The chemical problem at this site is to pair with an exposed strand edge while accommodating the aromatic, acidic and basic side chains around it and the lysine-rich helix alongside. The target is a Rad60/SUMO-like domain-containing protein from Citrus, possibly a single domain of it, and the binder is a 63-residue minibinder. All structures and outcomes here are computed, and none has been tested by experiment.

Target sequence: MEKSPDNIPDQHFINLVVKGQDNDPLYFEFRRDWEIKKLLITYCEKKDAQYGTFPFLINGNRFPHIRTPDQLGLKDGDEIVATFYAGGA

Starting binder: MIEELEKALEKYGNYEYIKVHKPDSSSKDTWVVYYPDKDGNQRLFMFDKDDEEAIKYLIELLQ

Initially, the binder's third strand pairs with the backbone of target Y27 and E29, while its second strand faces the target helix. Each step modifies the parent, the best design so far.

Step 1 makes L44->A and L61->E. Binder L44, in the pairing strand, rests against target L26, F28 and K46; helical L61 grazes target E29. With these changes, the predicted association seems to improve, and the variant becomes the parent. A44 keeps the backbone pairing and still touches target L26 and F28, while binder Y35 gains a hydrogen bond to target E29. Since E61 brings like charge near that glutamate, a closer fit at 44 is the more plausible cause.

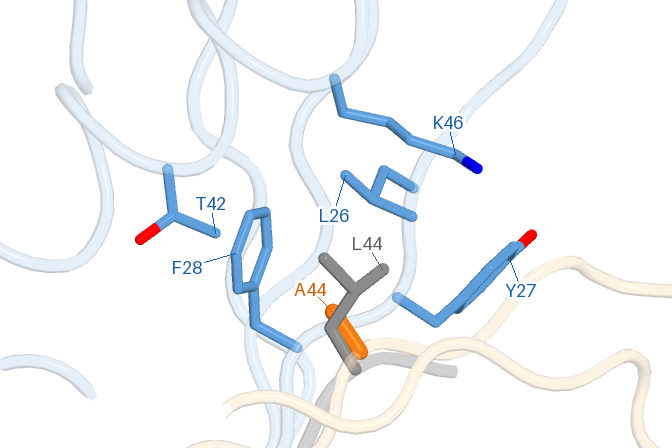
L44->A beside target L26, F28 and K46, with the old side chain gray, the new one orange and target residues blue. Each close-up shows one of several predicted models, with close polar atoms joined by dashes; a bond that most other predictions lack is treated as absent in the text.

Step 2 makes H21->K, Y34->R, R43->M and E53->K. Binder Y34 lies against target L26, T42 and K46, and R43 bonds to target N15 and E29. H21 brushes the target helix, and E53 brushes target H12. If these changes are made, the binder is predicted to bind far worse. No reliable pose emerges. Losing a salt bridge and placing arginine near target K46 could both contribute.

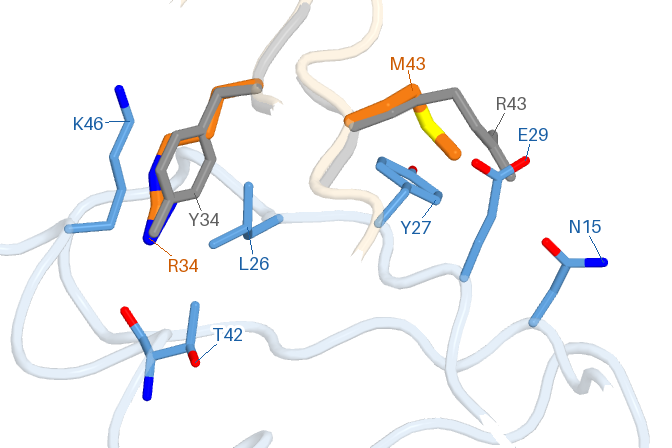
Y34->R and R43->M, laid onto the parent's pose, near target N15, E29 and K46.

Step 3 makes Y34->D, Q42->V, A44->K and D48->S. Binder Y34, Q42 and A44 all touch target L26, Q42 pairs with target Y27, and loop residue D48 touches target W34. This variant is expected to bind less avidly than the parent. The pose moves, D34 makes no lasting contact, and V42 loses the backbone pairing. K44 approaches target K46, a likely repulsion, and the salt bridge from binder E16 to that lysine disappears.

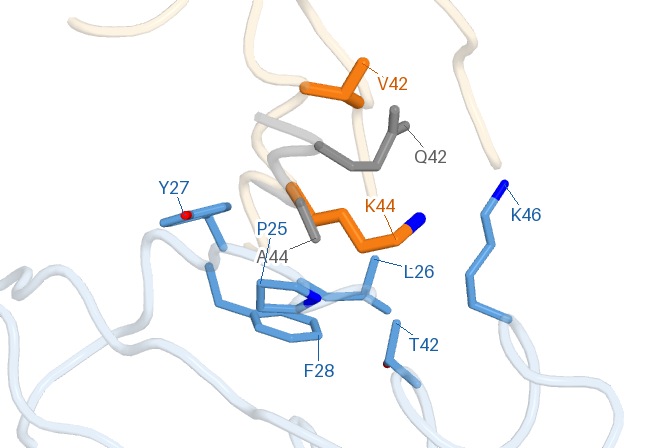
A44->K and Q42->V near target L26, Y27, F28 and K46.

Step 4 makes V32->F, Q42->W, F47->E and D48->Y. Binder V32, in the second strand, touches target T42, Q42 lies on target L26, and F47 and D48 lie by target W34, F47 only marginally. With these changes, the modelled association seems to deteriorate sharply. The binder finds no dependable placement. The added aromatic bulk may crowd the interface, although no contacts are available to confirm this.

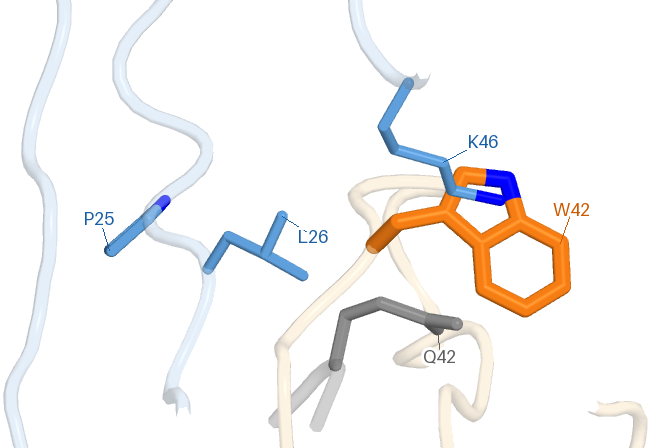
Q42->W, laid onto the parent's pose, near target P25, L26 and K46.

Step 5 makes D24->S, V32->F, F47->L and D48->W. Binder loop residue D24 sits near the like charge of target E35, V32 meets target T42, and F47 and D48 flank target W34. If these changes are made, predicted binding is much weaker. Again the pose is uncertain. Steps 4 and 5 share F32, an aromatic at 48 and the loss of F47, so these suspects cannot be separated.

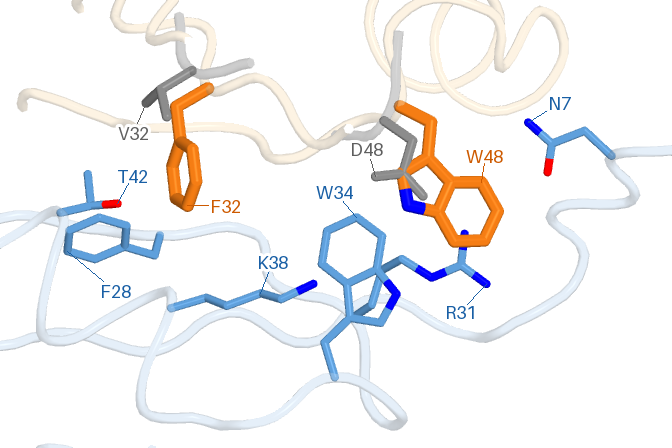
D48->W and V32->F near target W34, K38 and T42.

Step 6 makes V32->N, Y34->Q, A44->I and D51->A. Binder V32 and Y34 cover target T42, A44 touches target L26 and F28, and loop residue D51 forms a salt bridge with target R31. This variant is predicted to bind less avidly than the parent. N32 and Q34 hydrogen-bond to target K46, which I44 also reaches, but the salt bridges from binder E16 and D51 are lost. Neutral hydrogen bonds may be poor compensation for ion pairs and nonpolar cover.

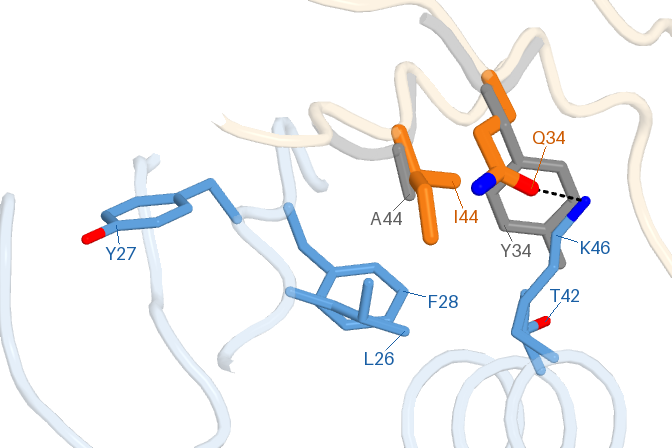
A44->I and Y34->Q near target L26, F28, T42 and K46.

Step 7 makes E16->Q, Y35->N, M46->Y and D48->Y. Binder E16 pairs with target K46, Y35 bonds to target E29, and D48 touches target W34. Binder M46 nestles among target F28, F30, W34, K38, L39 and T42. With these changes, the computed association seems to deteriorate greatly. No convincing complex forms. A rigid tyrosine may not fit where flexible methionine does, though the other changes remain suspects.

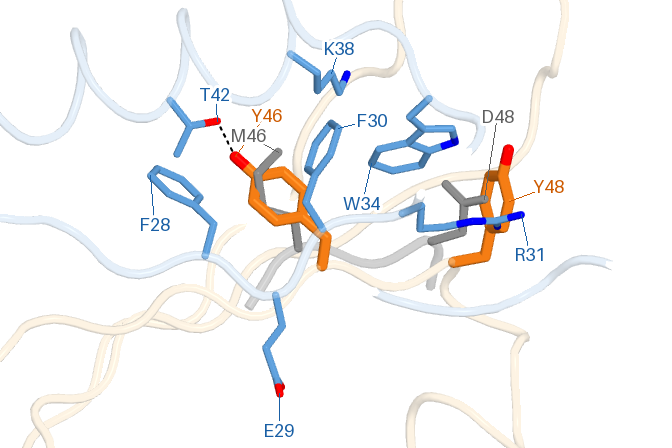
M46->Y and D48->Y near target F28, F30, W34 and K38.

Step 8 makes D24->L, A44->G, F45->V and Y57->R. Binder D24 is near target E35, A44 touches target L26 and F28, F45 lies on target F13 and E29, and Y57, in the second helix, skims E29. If these changes are made, the binder is predicted to bind far better, and this variant becomes the parent. R57 forms salt bridges with target D10 and E29 and lies against F13, perhaps using room freed by V45. G44 retains the backbone pairing, binder Y34 reaches target F28, and L24 removes a like charge without making lasting contact. Charge matching and closer approach are plausible reasons, but no change is isolated.

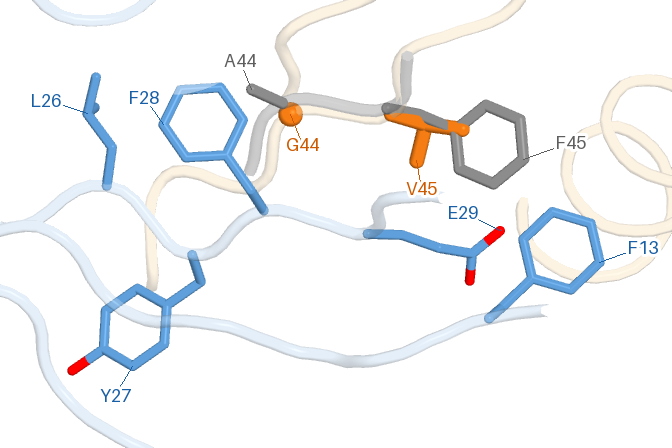
A44->G and F45->V near target F13, L26, F28 and E29.

Step 9 makes R43->Y and R57->N. Both binder arginines form salt bridges with target E29; R43 also bonds to target N15, and R57 to target D10. This variant is expected to bind much less avidly than the parent. Y43 keeps the bond to N15 and touches target Y27, but N57 disengages, and binder E53 loses target F13 and R31. The acidic patch is probably left without adequate countercharge.

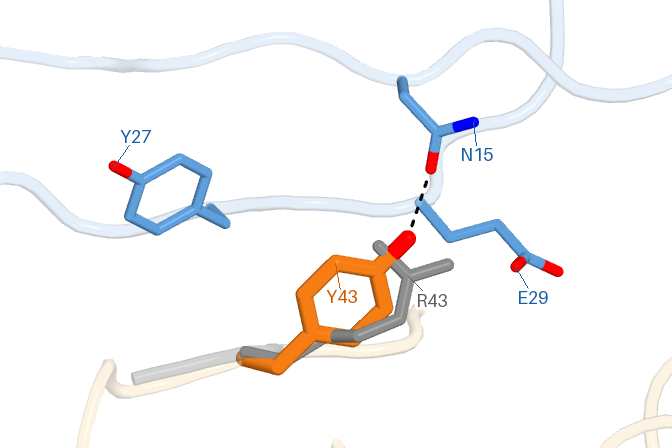
R43->Y near target N15, Y27 and E29.

Step 10 makes P23->A and G44->L. Binder loop residue P23 grazes target K37 and I41, and G44 contributes only backbone hydrogen bonds. With these changes, the predicted association seems to deteriorate markedly. L44 reaches target L26 and F28, but the pose shifts, separating binder Y34 from target F28 and binder M46 from target W34. Leucine may act as a wedge, consistent with the earlier steps at 44, although losing proline could also matter.

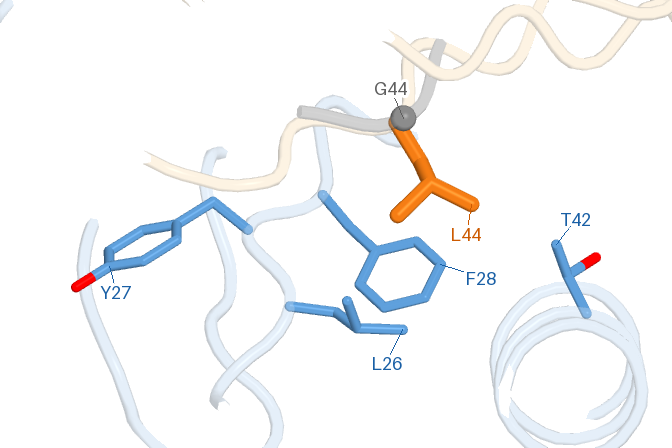
G44->L near target L26, Y27, F28 and T42.

Step 11 makes E16->D and V45->T. Binder E16, in the first strand, pairs with target K46, and V45 rests on target E29. If these changes are made, the binder is predicted to bind worse. D16 preserves its salt bridge and T45 hydrogen-bonds to E29, but binder R43 loses its salt bridge there. A hydroxyl at 45 may disturb the charge pairing around this glutamate.

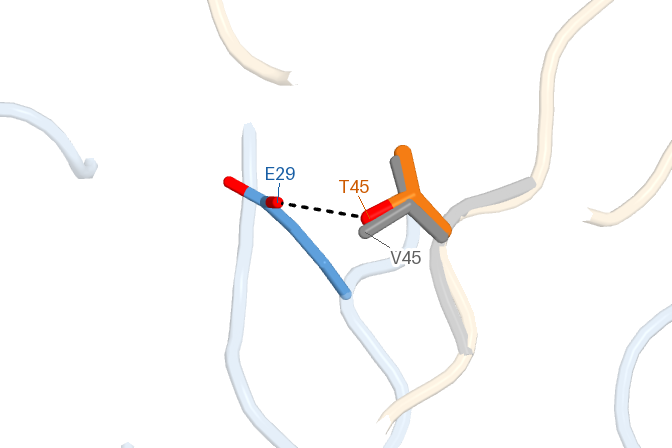
V45->T beside target E29.

Step 12 makes R43->Q and V45->T. Binder R43 engages target N15 and E29, with V45 also against E29. This variant is expected to bind less avidly than the parent. Q43 only rests on target Y27, and T45 scarcely reaches E29, so its hydrogen bond is not dependable. The missing salt bridge from 43, shared with step 11, is a likely cost.

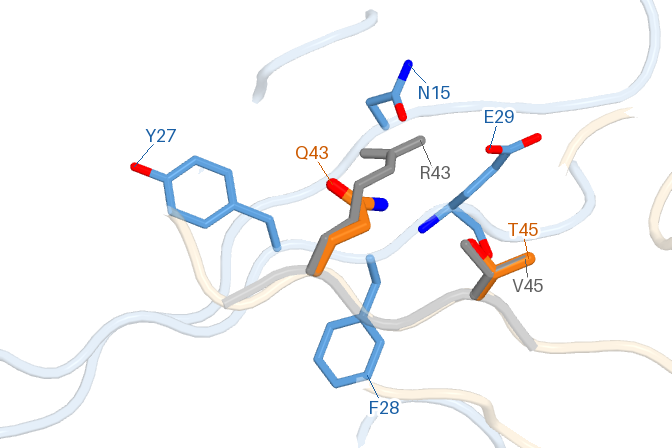
R43->Q and V45->T near target N15, Y27 and E29.

Step 13 makes E16->I, P23->A, G44->L and A54->I. Binder E16 pairs with target K46, P23 skims the target helix, G44 joins the strand edge, and helical A54 touches target F13. With these changes, the modelled association seems to deteriorate severely. I16 disengages, I54 keeps F13, and the pose shifts, again parting binder Y34 from target F28. This fits crowding by L44, though A23 accompanies it once more.

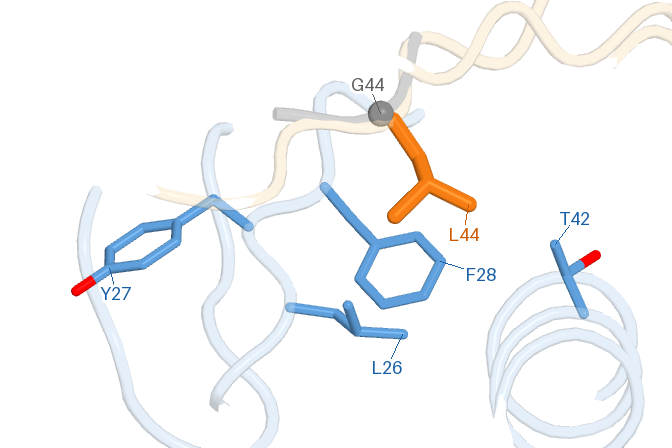
G44->L beside target L26, F28 and T42.

Step 14 makes Q42->Y and R57->Y. Binder Q42 touches target L26 and pairs with Y27, while R57 spans target D10, F13 and E29. If these changes are made, predicted binding is far weaker. Y42 keeps its pairing and adds target K46. Y57 hydrogen-bonds to E29 but cannot form salt bridges, and binder E53 loses target H12 and F13. Removing the arginine is the likelier cause.

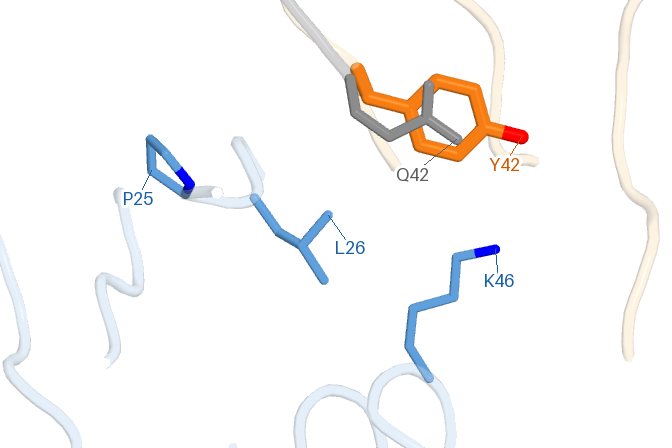
Q42->Y near target P25, L26 and K46.

Step 15 makes E16->Y, H21->G, T30->Y and N41->I. Binder E16 pairs with target K46, and N41 touches target Y27. In the binder's loops, H21 holds target E45, while T30 touches target W34 and hydrogen-bonds to K38. This variant is predicted to bind far less avidly than the parent. Y16 and G21 disengage, Y30 loses the hydrogen bond, I41 stays on Y27, and the pose moves. A new salt bridge from binder K19 to target E45 apparently cannot replace the lost helix anchors.

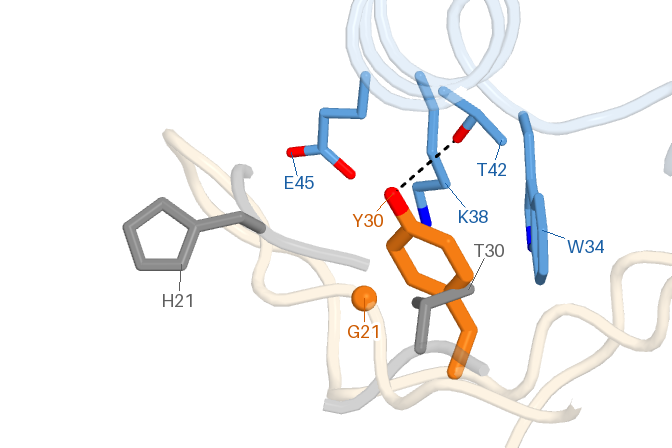
T30->Y and H21->G near target W34, K38, T42 and E45.

Step 16 makes D51->H and R57->L. Binder D51 pairs with target R31, and R57 with target D10 and E29. With these changes, the computed association seems to deteriorate sharply. H51 keeps a hydrogen bond to R31, but L57 makes no stable contact, and the salt bridges from binder R43 and E53 also vanish. R57 may therefore support its neighbours' contacts as well as its own.

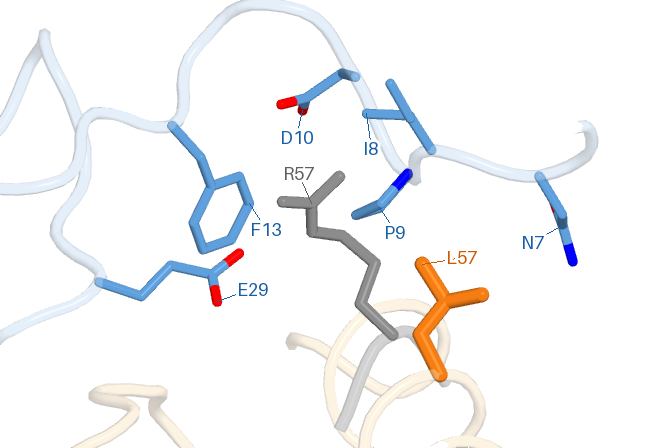
R57->L near target D10, F13 and E29.

Step 17 makes R43->K, M46->L, F47->I and E61->L. Binder R43 bonds to target N15 and E29, M46 sits between the target's strand and helix, F47 brushes target W34, and E61 is near target E29. If these changes are made, the binder is predicted to bind much worse. K43 retains its partners, L46 loses only W34, I47 reaches target F13, and L61 meets target P5 and N7. The pose shifts, breaking binder E16's salt bridge, but the contacts do not identify the cause.

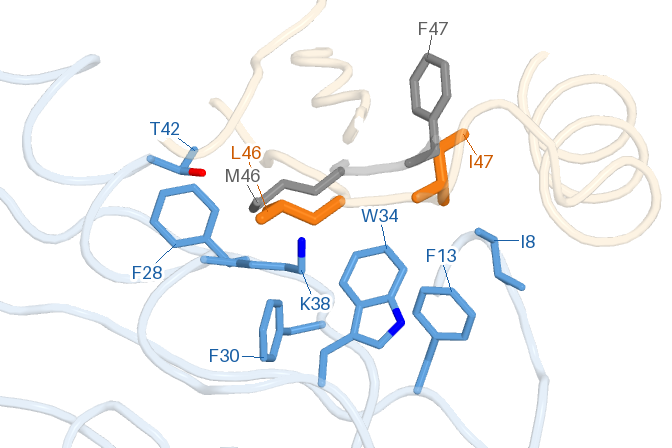
M46->L and F47->I near target F13, F28, F30 and W34.

Step 18 makes N41->M, D51->Y, E53->W and R57->S. Binder N41 touches target Y27, D51 and E53 pair with target R31, and R57 pairs with target D10 and E29. This variant is expected to bind far less avidly than the parent. M41 stays on Y27 and W53 lies on target F13 and R31, but Y51 and S57 disengage, and binder R43 loses its salt bridge. Aromatic contact seems a poor substitute for this charged network.

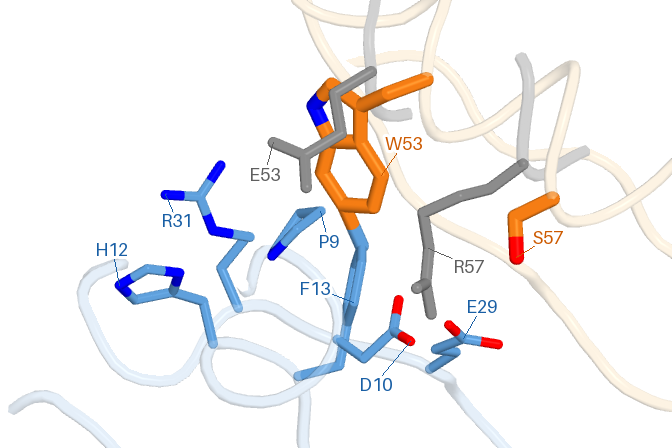
E53->W and R57->S near target D10, F13, E29 and R31.

The best design overall comes from step 8 and carries D24->L, L44->G, F45->V, Y57->R and L61->E. It has a confidently modelled interface and is predicted to bind far better than the starting binder.

Final sequence: MIEELEKALEKYGNYEYIKVHKPLSSSKDTWVVYYPDKDGNQRGVMFDKDDEEAIKRLIEELQ

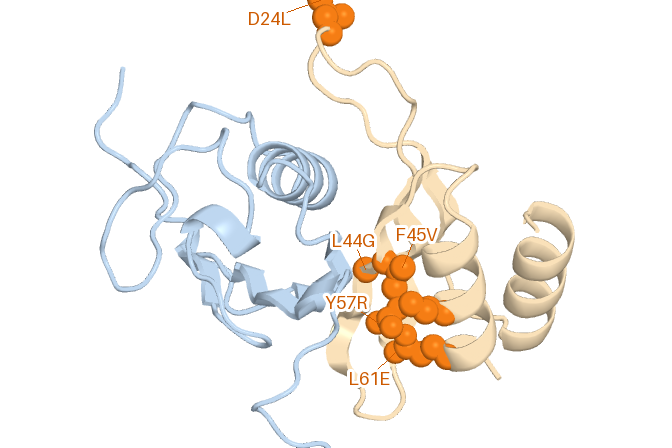
The whole final complex, with the target pale blue, the binder pale orange and side chains that differ from the start as orange spheres.

The predictions favor a binder whose positions 42, 44 and 46 pair with the backbone of target Y27 and E29. Position 44 appears to need minimal bulk, preferably glycine, with valine rather than threonine at 45 and flexible methionine at 46 between the target's strand and helix. Target D10 and E29 are best matched by binder R57, supported by R43 at E29, while binder D51 and E53 complement target R31. Along the target helix, the favored arrangement has binder E16 and Y34 at K46, H21 at E45, T30 at K38 and V32 at T42.

The predictions disfavor large side chains at binder position 44, neutral replacements for R43 or R57, positive charge facing target K46, and aromatics at binder positions 32, 46 or 48. Because every step combines changes, these preferences remain inferences, best supported at 44 and 57, where several different variants agree.